# Design review: a nanobody against acylphosphatase

The target is acylphosphatase from Candidatus Kaiserbacteria.

Target sequence: MLTELHAVISGKVQGVGYRDFVRANAEELGLKGWVKNKSDDTVEILAQGYPEKLRAFSELLQEGSVLAKVSGVATEFRTPKILYDDFSVKA

Starting nanobody, numbered sequentially along the chain: EVQLVESGGGLVEAGGSLRLSCVASGLTLGSNAIAWFRQVPGQEREFVSHISGYLGITYYADSVKGRFTISRDNAKNAMYLQMNELKPDDTAVYYCAAKEVRRGPGGYYDSKVFWGQGTQVTVSS

Co-folded model of the target and the binder:
Amino acid sequence: MLTELHAVISGKVQGVGYRDFVRANAEELGLKGWVKNKSDDTVEILAQGYPEKLRAFSELLQEGSVLAKVSGVATEFRTPKILYDDFSVKA
Amino acid sequence: EVQLVESGGGLVEAGGSLRLSCVASGLTLGSNAIAWFRQVPGQEREFVSHISGYLGITYYADSVKGRFTISRDNAKNAMYLQMNELKPDDTAVYYCAAKEVRRGPGGYYDSKVFWGQGTQVTVSS
Repeated sequence: MLTELHAVISGKVQGVGYRDFVRANAEELGLKGWVKNKSDDTVEILAQGYPEKLRAFSELLQEGSVLAKVSGVATEFRTPKILYDDFSVKA
Repeated sequence: EVQLVESGGGLVEAGGSLRLSCVASGLTLGSNAIAWFRQVPGQEREFVSHISGYLGITYYADSVKGRFTISRDNAKNAMYLQMNELKPDDTAVYYCAAKEVRRGPGGYYDSKVFWGQGTQVTVSS
């Protein structure tokens, strides 16, 4: 069943290639949605796909890009209201 | 003690190829994020390529896409960068990097990045 993951990532996660890391991994897993930097220095992600792919993606979000230091990952699984057709990096 | 040792650098004519190696000790590369960076003196270190530790997903800087291929050999605990169609702009010291990710109670991570000493790549026109 198609599911939606909403995640907020804390740590040293801006300015370290984290959004590009997220997009590359989401694309490989066939996930749709977006990633963006937030003004409180966190990274916000919305990803849609099958639950097993979203669980794999959650592991990748905790790993982070090499220069990222992930200190927290807050996640929520939801039923999608709007379906995305790509995975984008938002400013 | 964790050590990353690069090798395979050298002088090559534009259009040529080189294969860089990074061999790790004290850290198993197959379960950790690994990457190549490069640096020209007087400039900031530039991202080149990445392999995720979980699932081994690769991605590349736009400047090297289609020319460079990152790979990993878990049996040898080594990472490689195959560099084809080299250009003078690829001249730099290339560093391998690995991130050891540790999971704590409640899902928090404490991570540390290890760097190699670098290997010089020089591309002549």

All structures and binding outcomes here were predicted by computation, and none was measured.

## The CDR3 edge and the CDR2 face

The first candidate made the edit S111A in the binder's CDR3, where serine only grazed target A68 and K69. Per the model, it probably did not alter affinity. Alanine still brushed target K69, suggesting that the hydroxyl had contributed little. The starting design remained the reference.

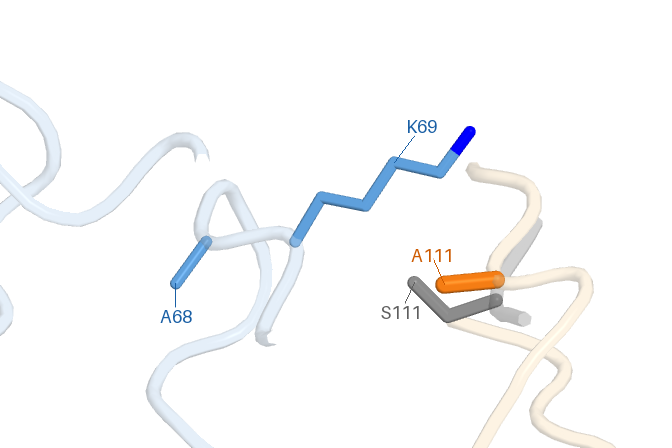
S111A beside target A68 and K69, with the old side chain gray, the new one orange and target residues blue. Throughout, dashed lines are the polar contacts of just the one model drawn; the text counts only contacts that most of the models share.

Next came Y59P/D110E. Binder Y59, in CDR2, lay against target F21 and A24, while D110 in CDR3 had no lasting contact. In this variant, the predicted hold on the target was far weaker, and the reference stood. No reliable pose emerged. Proline removes the aromatic ring and can distort a strand, making it the likelier cause, though the edits were not separated.

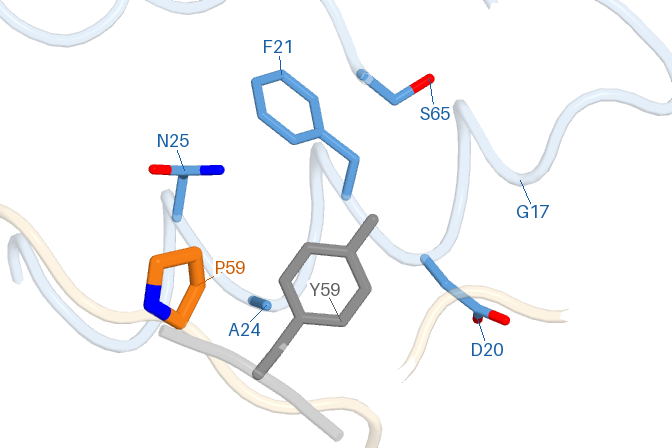
Y59P near target D20, F21 and A24.

I34M/Y109Q changed a CDR1 residue that skimmed target V66 and a CDR3 tyrosine with no steady partner. The pair raised predicted affinity and became the reference. M34 remained marginal, but Q109 settled against target Q62, and binder H50 gained contact with target S65. A flexible amide may suit this polar edge better than a ring, although M34 could have helped indirectly.

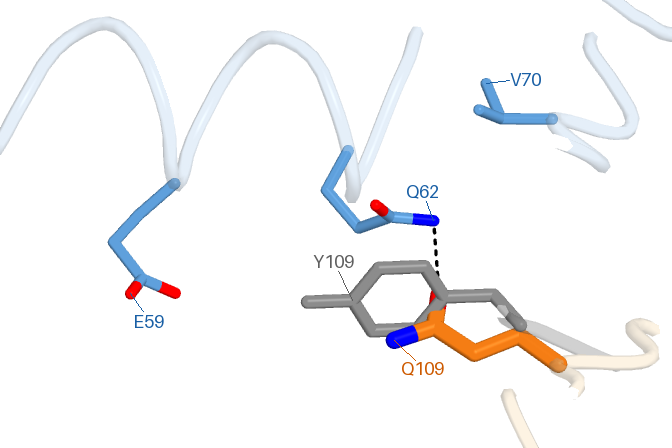
Y109Q with target E59, Q62 and V70.

## CDR1, CDR2 and the target helices

In A33S/I57L, the binder's A33 (CDR1) had rested on target E63 and V66, and its I57 (CDR2) on target N25 and E28. The pair was a setback for predicted binding and was dropped. S33 hydrogen-bonded to target E63 and the G64 backbone but left V66, while L57 traded target N25 for L29. Binder H50 lost its contact with target S65 and its hydrogen bond to the V66 backbone. The new polar bonds apparently did not repay these losses.

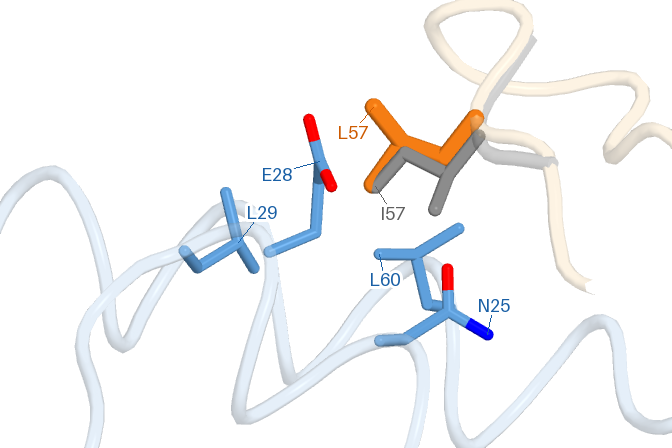
I57L with target N25, E28 and L29.

S52K replaced a CDR2 serine that lightly touched target F21, N25, L60 and E63. The model indicated that it probably lowered affinity sharply, so the reference was kept. The complex could not be placed with confidence. With four target residues close by, there was probably no room for lysine, even with an acidic partner available.

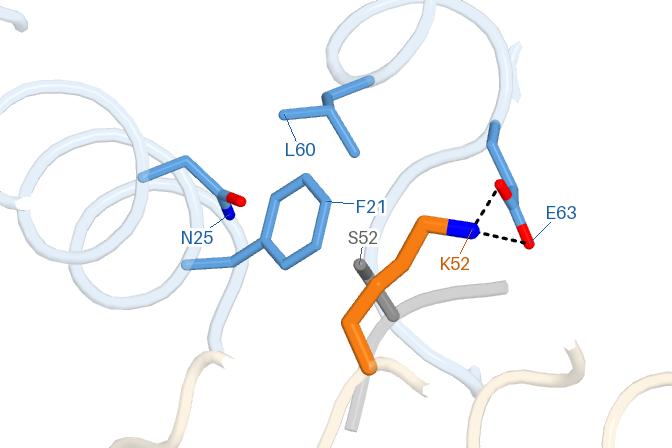
S52K among target F21, N25, L60 and E63.

L55G/Y108V altered a CDR2 leucine at the fringe of target L29 and A56, and a CDR3 tyrosine with no consistent contact. The binder's modelled hold was weaker, and neither edit was retained. G55 had no steady partner, while V108 reached target Q62. Glycine may have loosened CDR2, but the contacts did not settle the cause.

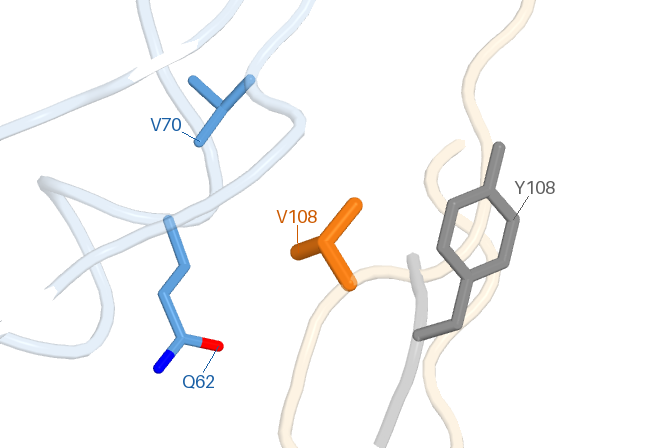
Y108V near target Q62 and V70, with the old binder laid onto the new pose.

Y59T/S111W changed the binder tyrosine covering target F21 and A24, and the serine beside target A68 and K69. Together they cut predicted affinity steeply and were discarded. T59 kept only target A24, while W111 lay against target K69 and V70. Binder H50 lost its bond to the target V66 backbone, and binder K65 came near the like-charged target R23. As with proline, losing the ring against F21 was a plausible cause.

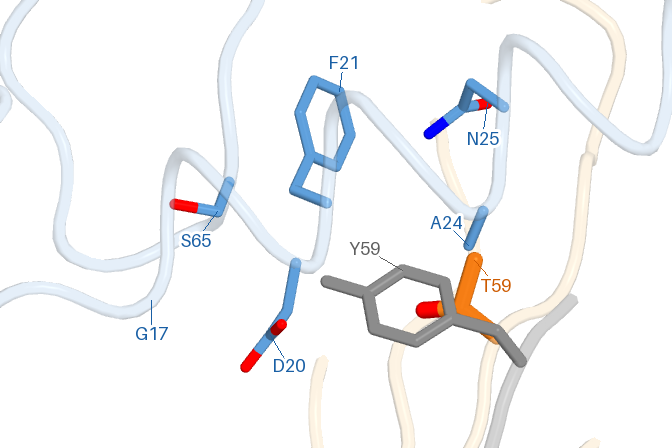
Y59T with target D20, F21 and A24.

N32S/A33N edited CDR1, where N32 had no stable contact and A33 met target E63 and V66. This was a large setback for computed binding, leaving the reference in place. S32 stayed unengaged, and N33 exchanged its packing for a hydrogen bond to the target G64 backbone. Binder G53 lost its backbone bond to target E63, and binder Y54 left target A56 and E59. Despite some new contacts elsewhere, the larger polar residue seemed to have displaced CDR2.

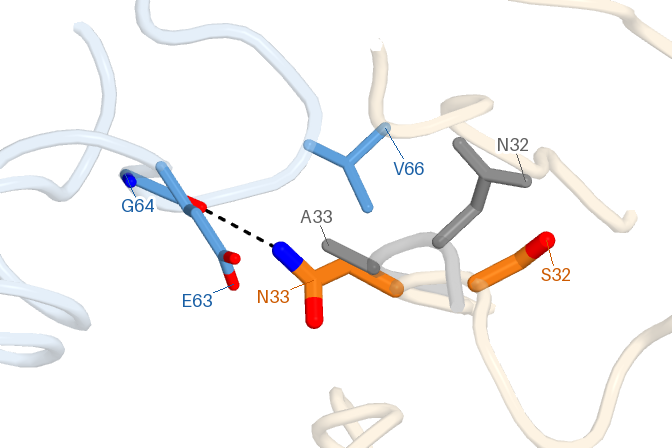
A33N and N32S with target E63, G64 and V66.

In H50Y/Q109S, the binder's CDR2 histidine had touched target F21, S65 and V66 and bonded to the V66 backbone, while Q109 had leaned on target Q62. Per the model, the pair probably reduced affinity greatly, and it was set aside. Y50 retained only target F21, and S109 merely grazed target V70. Tyrosine may have been too long for histidine's bond, and serine too short to replace glutamine.

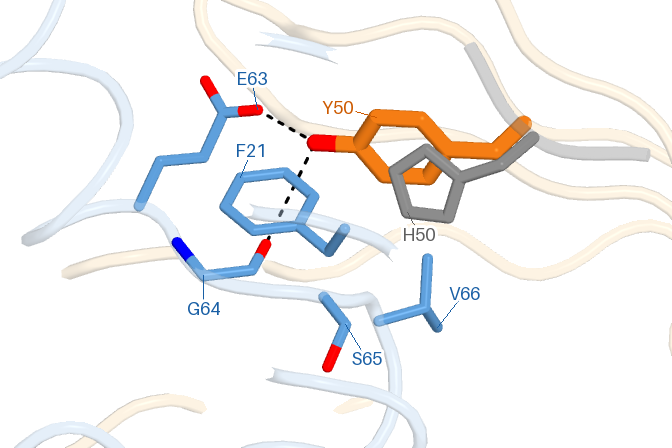
H50Y with target F21, S65 and V66.

## Around the target's Q62 to V70 stretch

V101I lengthened a CDR3 residue that had no steady contact. The binder's predicted hold became stronger, and this candidate took over as the reference. I101 packed against target E63, and binder Q109 gained a hydrogen bond to that residue's backbone. One extra carbon probably bridged a small gap, showing how a glutamate can offer packing surface as well as charge.

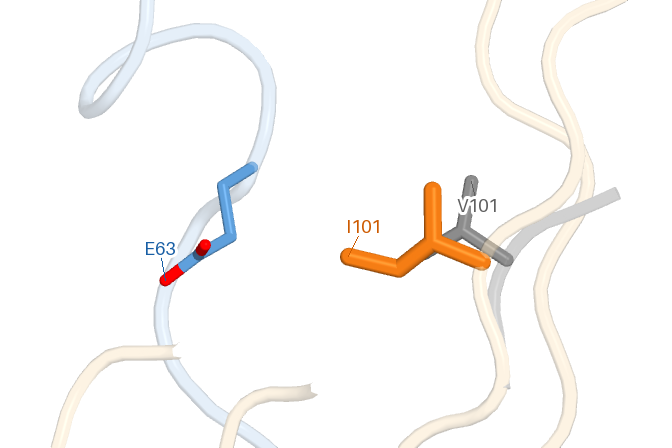
V101I beside target E63.

Q109P/S111G followed. By then binder Q109 bonded to the backbone of target Q62, E63 and V70 and packed against V70, while S111 still skimmed target A68 and K69. The edits lowered expected affinity and were not kept. P109 touched target Q62, G111 brushed target K69, and binder Y108 reached target Q62 and V73. Proline cannot donate hydrogen bonds, which may explain the decline, though glycine could also have loosened the loop.

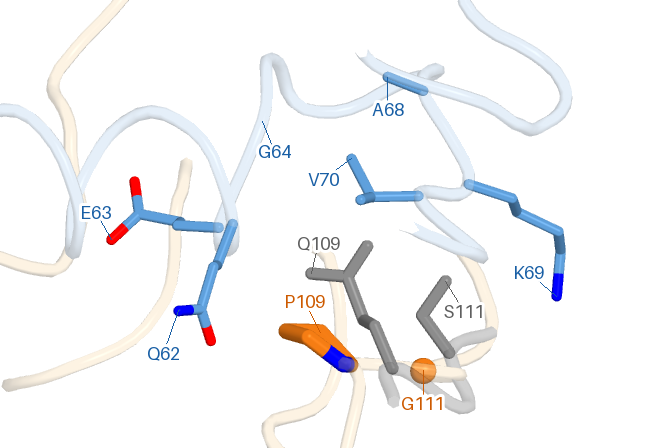
Q109P and S111G with target Q62, E63, K69 and V70.

A33S/Q109Y changed the binder alanine on target E63 and V66, and the glutamine bonded to the target backbone. It set predicted binding back, so the reference stood. S33 kept both contacts this time and bonded to target E63 and the G64 backbone, but Y109 found no steady partner. Losing glutamine's bonds seemed the simpler explanation.

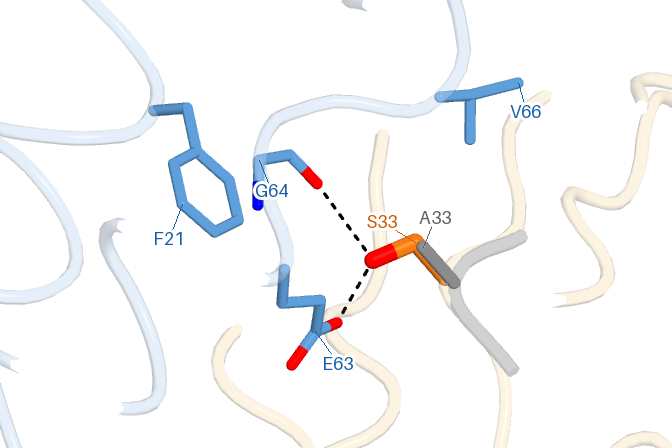
A33S with target E63, G64 and V66.

In Y54T/V113E, binder Y54 (CDR2) had covered target A56, E59 and L60, with a backbone bond to E63. Binder V113 (CDR3) had rested on target V66 and L67. The model pointed to much lower affinity, and both edits were dropped. T54 kept the backbone bond and added another bond to target E63, but lost the ring's packing. E113 retained target L67 and formed a salt bridge with K69, but left V66. Binder Q109 also lost two bonds to the target backbone. Polar gains apparently could not replace the nonpolar coverage.

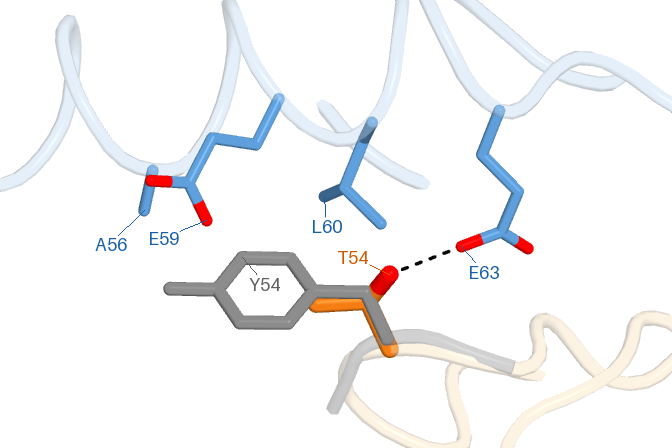
Y54T with target A56, E59, L60 and E63.

H50Y/G107H revisited the binder histidine on target F21, S65 and V66, along with a CDR3 glycine whose backbone bonded to target Q62. The computed hold was weaker, and the reference was unchanged. Y50 touched target F21 and V66 and bonded to E63, but again lacked the V66 backbone bond. H107 made no lasting contact, and binder Q109 shifted from target E63 and V70 toward Q62. Either edit's lost bond could have mattered.

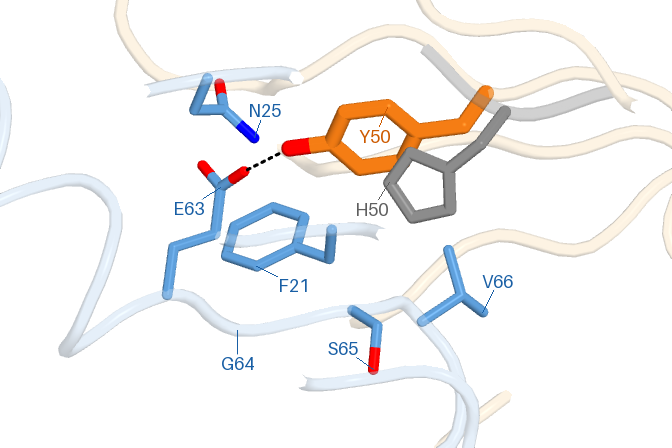
H50Y with target F21, E63, S65 and V66.

## Loop margins and the centre of the site

D110S removed a CDR3 charge that only just reached target K69. It left predicted affinity about the same and was not adopted. S110 had no steady contact, and binder Q109 again shifted toward target Q62. The aspartate was probably too peripheral to contribute much.

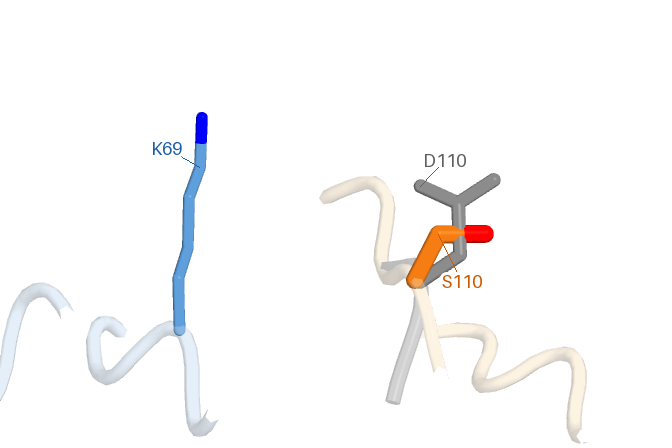
D110S near target K69.

A33P/Y108R replaced the binder alanine on target E63 and V66, and a tyrosine that lightly touched target Q62 and S71. The pair was an improvement for predicted binding and became the reference. P33 kept both contacts, while R108 had no steady partner. Binder Q109 shifted toward target Q62, as it had in neutral and weaker candidates, so the contacts did not explain the gain. Proline may have stiffened CDR1, or arginine may have favored the acidic surface nearby.

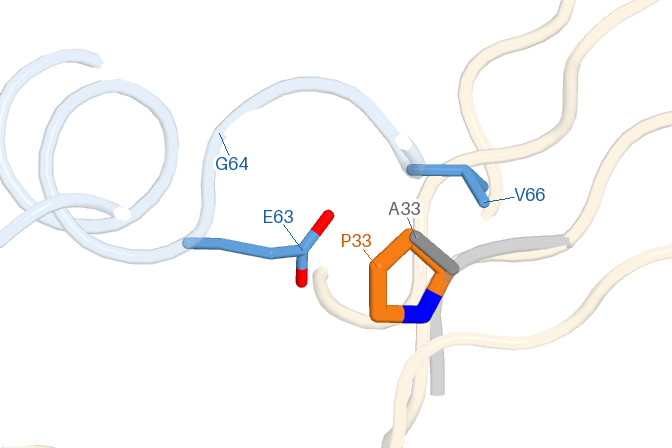
A33P with target E63, G64 and V66.

S52R/A97M enlarged the binder serine near target F21, N25, L60 and E63, and a CDR3 alanine that grazed target V66. Per the model, it probably lowered affinity severely, and the reference stayed. No dependable pose was found. Arginine likely crowded the site as lysine had, though methionine may have contributed.

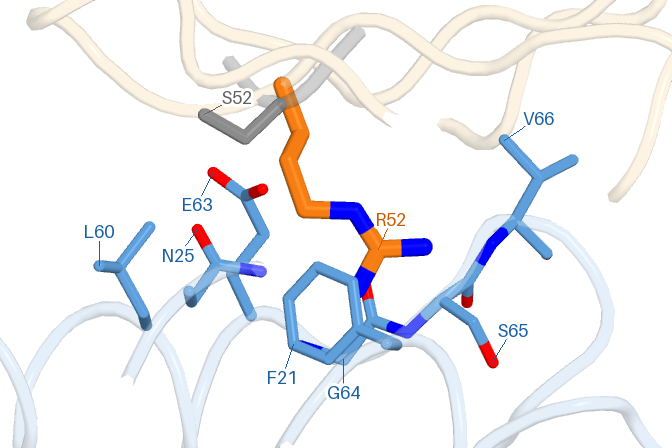
S52R near target F21, N25, L60 and E63, with the variant laid onto the earlier design's pose.

## The assembled complex

The best design overall carried A33P/I34M/V101I/Y108R/Y109Q. It had a confidently modelled interface and was predicted to bind far better than the start.

Final sequence: EVQLVESGGGLVEAGGSLRLSCVASGLTLGSNPMAWFRQVPGQEREFVSHISGYLGITYYADSVKGRFTISRDNAKNAMYLQMNELKPDDTAVYYCAAKEIRRGPGGRQDSKVFWGQGTQVTVSS

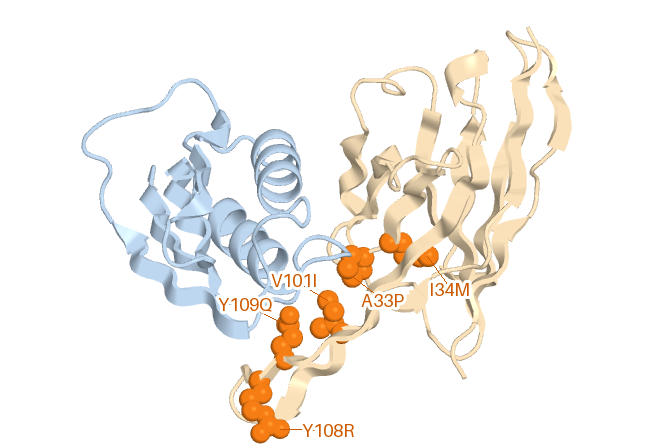
The final complex, with the target pale blue, the binder pale orange and side chains that differ from the start as orange spheres.

## What this target wants

The predictions favor nonpolar coverage of target V66 and L67, supplied by binder P33, A35, F37, V113 and W115. They also favor aromatic rings on the helices, with binder Y59 against target F21 and A24, and binder Y54 against target A56, E59 and L60.

The target backbone from Q62 to A68 appears to want well-placed hydrogen-bond partners: binder H50, G53, K99 and Q109. Target E63 favors packing from isoleucine at binder position 101, the only gain traced to a single edit. Binder K99 and R103, the latter paired with target E59, were never varied.

The predictions argue against long basic side chains at binder position 52, where lysine alone was very damaging. Paired edits also argue, less firmly, against tyrosine at binder position 50, serine or asparagine at 33, replacing Q109, and trading ring packing for polar contacts. Binder positions 110 and 111 each tolerated a small substitution, although D110 formed a salt bridge with target K69 in the final model.